Editing a nanobody against a DUF424 protein

The target was a DUF424 domain-containing protein from Candidatus Woesearchaeota.

Target sequence: MRLTKKELPGKRLLVTAIDAALAGRSFEEDDKVLDFSAGFFAGADATPDEIIAAVKLAHHAIVAGEKTIALVEEKIGLSSVKKIDGIPYAILVEA

Starting nanobody, numbered sequentially along the chain: DVQLVESGGGLVQPGGSLRLSCAASGRTISTYGMGWFRQAPGKAREFVVAINWYGETHDAVSLEGRFTISRDNAKNTVYLQINSLRPEDTAVYYCASGAIPFDDDGAAVRVLEYWGQGTLVTVSS

Here is the predicted structure of the unmutated complex.
């Protein structure tokens, strides 16, 4: 699994966590897009514990892929998981 | 159900200005990325400008800053201000919503989930 963390203005944290197989790829279904081709999603290999720790701290997170979604659903819970081109994803926003 | 409804398109003269609106329902726009795209006849849909959930904006460099996005969270609406209109700006303009993280290289728009129906802007002399 690949993890990217970016600190935004005001000490806000943006996290992306995706299955390693998705890095560098783009997916389209009808007009909907999942685009992981940018270097932002290259990330670093991360353990399940590192993924969960980062997502819990995130002000905004994008999680994608069967393995990553299953992990986050089990340890944190997800309110909505959607699919584009068969790829499961969720956008997590701080309430 | 998330719905995006564009309005404000029409016929304008070169050099003119136009403001488009995108009213959203079923999603609070202040917590998601919002963007404007356009599609000219016979061309692929292209990125115009976006605003992320914390209010940072990113526009297509080729458009020379003539396109500005803004939002009104109380009305759950985003706007596109188009200035110094040119005939090549003739297109159907679409509002979209999703996740729009910017990285250090200025890359934008990574998840596009919902699209409006589009509004036509025609620029003619």
């Amino acid at each position: 699994m690949r993890l990217t963390k970016k600190e935004l203005p005001g000490k806000r944290l943006l996290v992306t966590a995706i299955d390693a197989a998705l890095a560098g790829r783009s997916f389209e279904e009808d007009d909907k897009v999942l685009d992981f081709s940018a270097g932002f999603f290259a990330g670093a290999d991360a353990t399940p514990d590192e993924i969960i720790a980062a997502v819990k701290l995130a002000h905004h997170a994008i999680v994608a892929g069967e393995k990553t979604i299953a992990l986050v659903e089990e340890k944190i819970g997800l309110s909505s998981v959607k699919k584009i081109d068969g790829i499961p994803y969720a956008i997590l926003v701080e309430a | 159900d998330v719905q995006l409804v564009e309005s404000g398109g029409g016929l304008v003269q070169p050099g003119g200005s136009l403001r488009l609106s995108c009213a959203a329902s079923g999603r609070t726009i202040s917590t998601y990325g919002m963007g404007w795209f356009r599609q000219a006849p016979g061309k692929a849909r292209e990125f115009v400008v976006a605003i992320n959930w914390y209010g940072e904006t990113h526009d297509a460099v080729s458009l020379e800053g003539r396109f500005t996005i803004s939002r009104d969270n109380a009305k759950n609406t985003v706007y596109l201000q188009i200035n110094s209109l040119r005939p090549e700006d003739t297109a159907v303009y679409y509002c979209a919503s999703g996740a729009i993280p910017f990285d250090d290289d200025g890359a934008a728009v990574r998840v596009l989930e919902y699209w409006g129906q589009g509004t036509l802007v025609t620029v003619s002399s």

All structures and binding effects here are computed estimates, not measurements.

Round 1 combined p.Phe102Leu and p.Leu112Ile in CDR3, and the mutant was predicted to be affinity-enhancing. Binder Ile112 kept leucine's backbone hydrogen bond and packing with target Val33, and its branched shape may suit pairing with that strand. Binder Leu102 lost phenylalanine's hydrogen bond to target Lys6. These contacts did not explain the gain, but the pair became the parent.

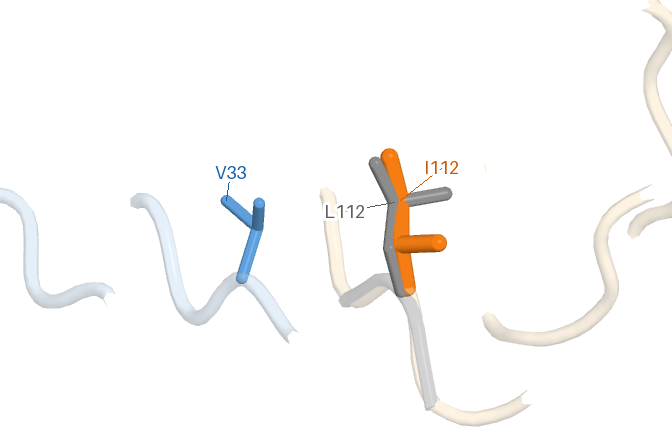
The edit p.Leu112Ile beside target Val33, with the old side chain gray, the new one orange and target residues blue. Here and below, any dashes link polar atoms that lie close in one sampled model; only those that persist from model to model count as bonds in the text.

Round 2 paired p.Thr31Ile with p.Tyr32Gln in CDR1, giving a much worse predicted binder. Binder Thr31 had hydrogen-bonded to the backbone of target His60 and rested on Val93, while binder Tyr32 lay against target Ile91. Neither replacement held a steady contact, so the loop seemed to lose its footing on this hydrophobic patch.

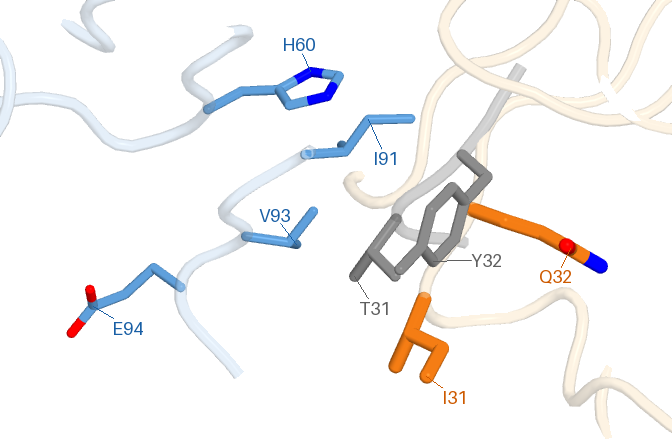
The edits p.Thr31Ile and p.Tyr32Gln near target His60, Ile91 and Val93.

Had round 3's CDR3 edits, p.Ala108Ile and p.Val111Ala, been adopted, the target would be expected to be held more weakly. Binder position 108 was peripheral before and after. Binder Val111 had packed against target Leu34 and Tyr89, whereas alanine only grazed the surface, plausibly leaving a gap. The pose shifted, adding contacts elsewhere but breaking the salt bridge from binder Arg45 to target Asp31.

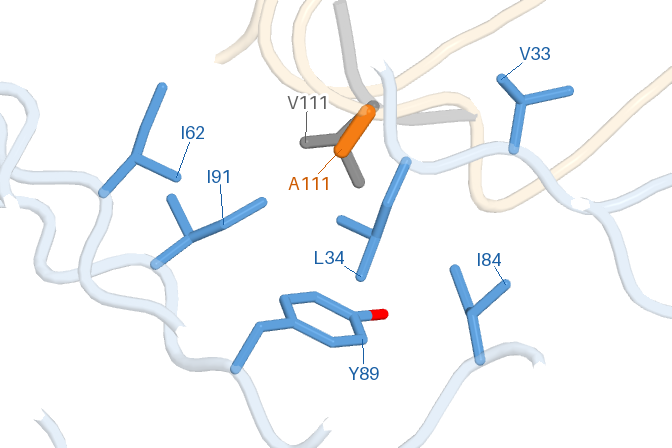
The edit p.Val111Ala near target Leu34, Tyr89 and Ile91.

Round 4 brought p.Thr31Tyr in CDR1 and p.Ala99Asp in CDR3, a mutant computed to enhance affinity. Binder Tyr31 gave up threonine's hydrogen bond but spread across target Val93 and Ala95, and binder Tyr32 also reached Val93. Binder Asp99 traded alanine's contact with target Ile62 for packing and a hydrogen bond with His60, a natural partner for a carboxylate. Either edit could have helped, and both entered the parent.

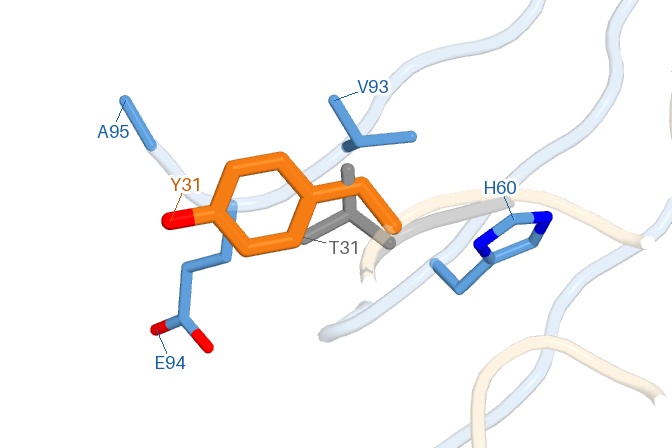
The edit p.Thr31Tyr beside target His60, Val93 and Ala95.

Round 5, with p.Val111Pro and p.Glu113Asp in CDR3, was predicted to bind far worse and had no reliable pose. In the parent, binder Glu113 formed a salt bridge with target Lys82 and both hydrogen-bonded to and leaned on Tyr89. Aspartate may have been too short for that, and proline may have distorted the backbone where binder Val111 met target Leu34.

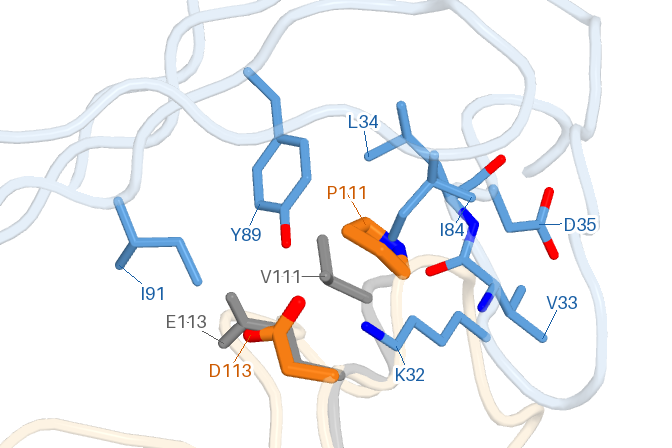
The edits p.Val111Pro and p.Glu113Asp, overlaid on the parent's pose near target Leu34 and Tyr89.

With round 6's p.Val109His and p.Glu113Gln in CDR3, the modelled hold on the target was far weaker. Where valine had brushed target Asp35, binder His109 hydrogen-bonded to target Thr16 and packed against Phe36 and Ile62. Binder Gln113 kept the contacts with target Tyr89 but, being neutral, lost the Lys82 salt bridge. Charge may have mattered, though burying a polar histidine could also have been costly.

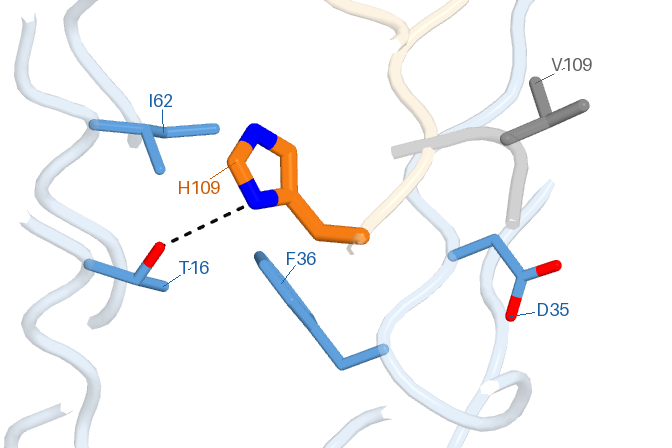
The edit p.Val109His near target Thr16, Phe36 and Ile62, with the parent overlaid on the new pose.

Round 7 tested p.Trp53Ser alone in CDR2, and it was classed as affinity-reducing in the prediction. Binder Trp53 had covered target Leu8 and His60 and hydrogen-bonded to the latter, while serine scarcely reached His60. New packing by binder Tyr54 and Pro101 apparently could not replace the broad indole ring.

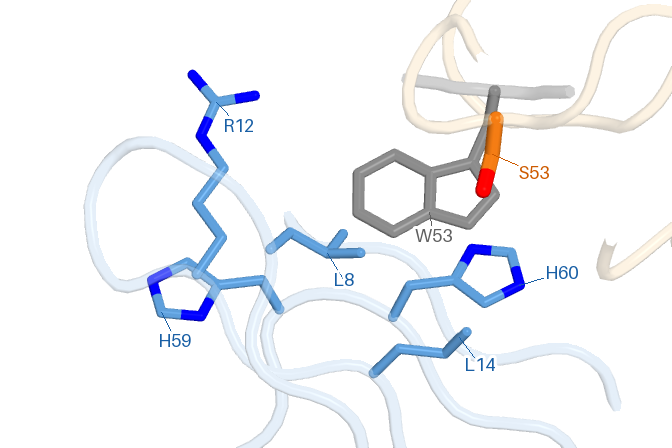
The edit p.Trp53Ser beside target Leu8 and His60.

Round 8's single CDR1 edit, p.Tyr32His, gave a worse predicted binder. Binder Tyr32 had lain on target Ile91 and Val93, but histidine found no stable contact, probably being too small and polar for them. Binder Tyr31 also slipped off target Val93, and binder Tyr114 lost its hydrogen bond to target Lys82.

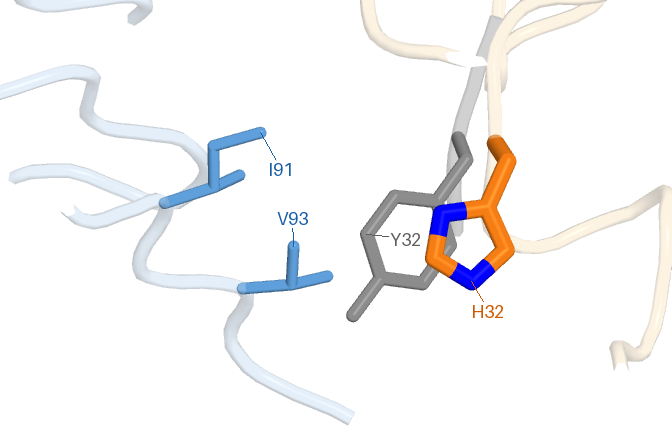
The edit p.Tyr32His beside target Ile91 and Val93.

Had p.Tyr54Arg in CDR2 and p.Ile112Tyr in CDR3 been adopted in round 9, a far weaker hold would be expected. No dependable pose emerged. Binder Tyr54 had packed against target Leu8 and Arg12, so arginine there risked charge repulsion. A bulky tyrosine at binder position 112 may also have upset the backbone pairing with target Val33.

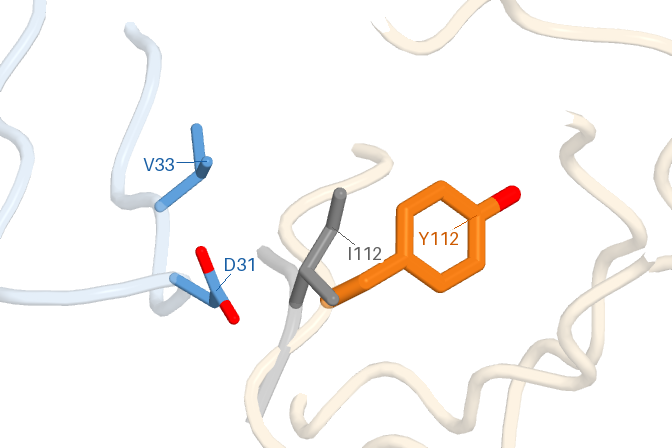
The edit p.Ile112Tyr, overlaid on the parent's pose near target Asp31 and Val33.

Round 10 joined p.Tyr32Glu and p.Glu113Met, a mutant computed to reduce affinity sharply. The nanobody could not be placed with confidence. Binder Glu32 would have brought a charge to hydrophobic target Ile91 and Val93, while binder Met113 could not form the salt bridge with target Lys82.

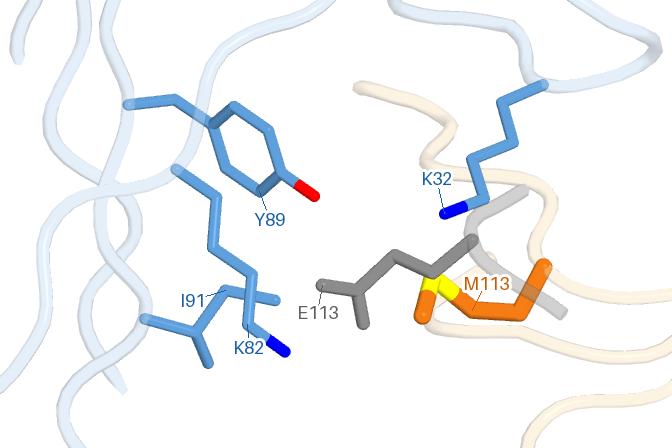
The edit p.Glu113Met near target Lys82 and Tyr89.

Round 11, with p.Tyr54Val and p.Glu113Phe, was predicted to bind much worse, again with an uncertain pose. Valine offered less surface than binder Tyr54 had laid on target Leu8 and Arg12, and binder Phe113 lacked glutamate's polar links to target Lys82 and Tyr89. Either loss could have been responsible.

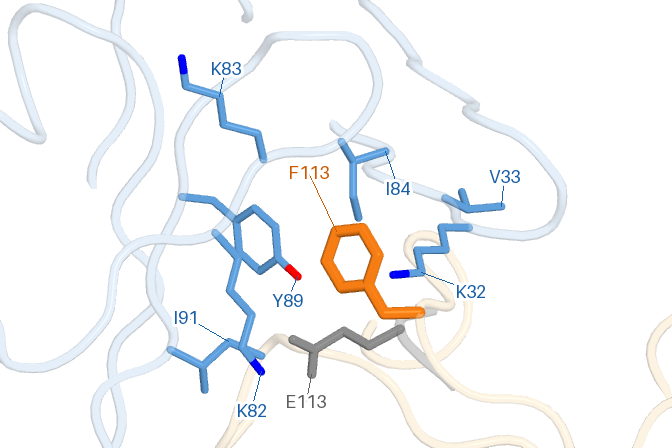
The edit p.Glu113Phe, overlaid on the parent's pose near target Lys82 and Tyr89.

With round 12's lone edit, p.Val111Ile, the target was expected to be held more tightly. Binder Ile111 kept valine's contacts with target Leu34 and Tyr89 and added Ile62 and Ile91, suggesting that the extra carbon filled spare hydrophobic space. Binder Asp99 also gained packing with target Ile91, as did binder Pro101 with target Phe40 and Phe41. This became the parent.

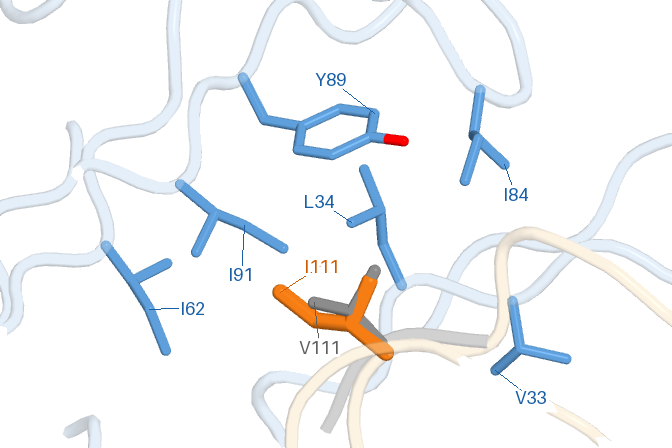
The edit p.Val111Ile among target Leu34, Ile62, Tyr89 and Ile91.

Round 13 combined p.Tyr32His with p.Trp53Tyr, and the mutant was modelled as strongly affinity-reducing. Binder His32 again left target Ile91 and Val93 without a steady partner. Binder Tyr53 hydrogen-bonded to the backbone of target His59 and touched His60 and Val93, but lost tryptophan's contacts with Leu8 and Leu14. The pose moved, and binder Tyr31, Asp99 and Pro101 lost packing, although Val109 gained some.

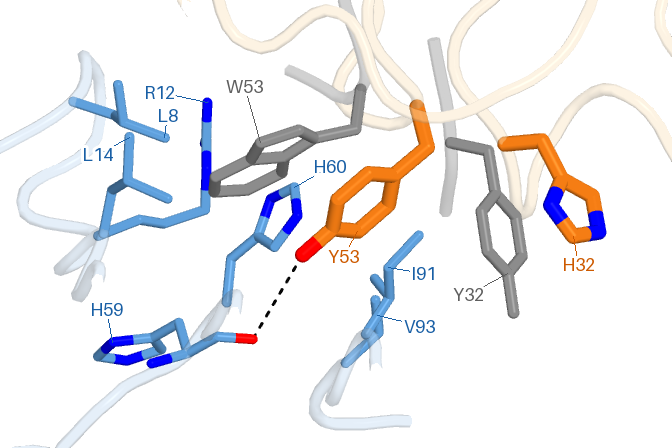
The edits p.Trp53Tyr and p.Tyr32His near target Leu8, Leu14, His60 and Val93.

Round 14's CDR3 pair, p.Leu102Tyr and p.Tyr114Gln, was predicted to be roughly neutral. Binder Tyr102 settled against target Lys6, Leu8, Leu14 and Phe40, where leucine had made only glancing contact. Binder Gln114 lost tyrosine's hydrogen bond to target Lys82. Gain and loss may have cancelled, and the parent stayed.

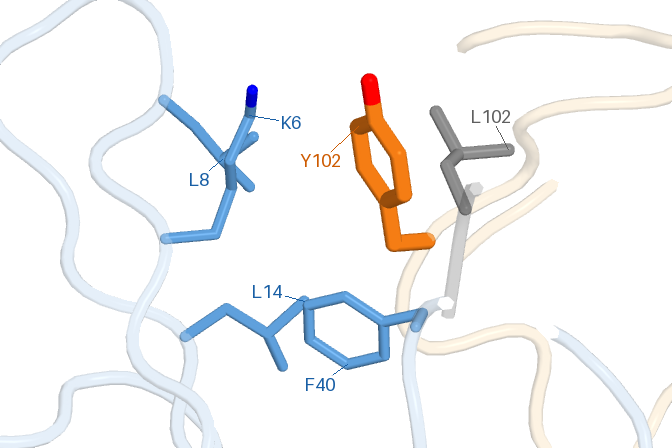
The edit p.Leu102Tyr beside target Lys6, Leu8, Leu14 and Phe40.

Had round 15's p.Arg110Leu and p.Glu113Ser been adopted in CDR3, the expected hold would have been far weaker. No trustworthy pose was found. Binder Arg110 had made a backbone hydrogen bond and a salt bridge with target Asp35, besides packing against Ala38 and Phe41. Together, the edits removed the charges that paired with target Asp35 and Lys82, a plausible cause.

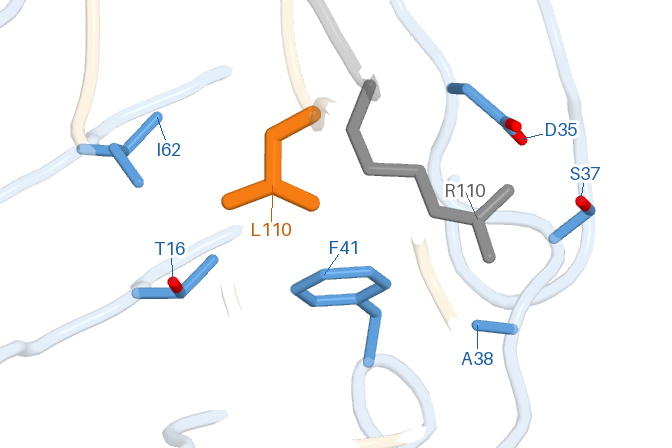
The edit p.Arg110Leu near target Asp35, Ala38 and Phe41.

Round 16 paired p.Tyr31Asp with p.Ile112Tyr, a mutant computed to reduce affinity greatly, with no convincing pose. Binder Tyr31 had covered target Val93, Glu94 and Ala95, so aspartate meant less surface and possible repulsion from Glu94. Binder Tyr112 may again have fitted poorly against target Val33.

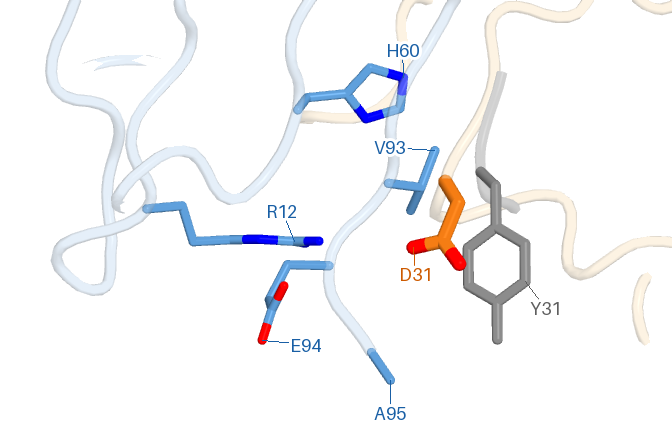
The edit p.Tyr31Asp near target Val93, Glu94 and Ala95.

The best design came from round 12 and carried p.Thr31Tyr, p.Ala99Asp, p.Phe102Leu, p.Val111Ile and p.Leu112Ile. It was predicted to bind far better than the starting nanobody, with a confidently modelled interface.

Its sequence: DVQLVESGGGLVQPGGSLRLSCAASGRTISYYGMGWFRQAPGKAREFVVAINWYGETHDAVSLEGRFTISRDNAKNTVYLQINSLRPEDTAVYYCASGDIPLDDDGAAVRIIEYWGQGTLVTVSS

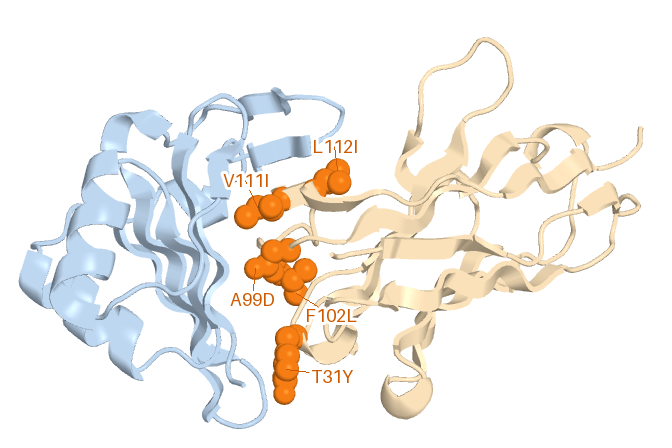
The whole final complex, with the target pale blue, the binder pale orange and the changed side chains as orange spheres.

Overall, the predictions favored a CDR3 that paired its backbone with target Val33 and Asp35, with isoleucine at binder position 111 filling the space among target Leu34, Ile62, Tyr89 and Ile91. They favored large aromatics too: binder Tyr32 on target Ile91 and Val93, and binder Trp53 on target Leu8, Leu14 and His60. Single edits supported these three side chains.

With less certainty, because the edits came in pairs, the predictions favored binder Tyr31 over target Val93, binder Tyr54 on target Leu8, and a compact hydrophobic residue at binder position 112. The preferred polar partners were binder Asp99 for target His60, Arg110 for target Asp35, and Glu113 for target Lys82 and Tyr89. The binder edits they argued against were shrinking positions 53 or 111, swapping Tyr32 for a smaller polar residue, putting tyrosine at 112, and replacing Glu113, which accompanied a large predicted loss every time.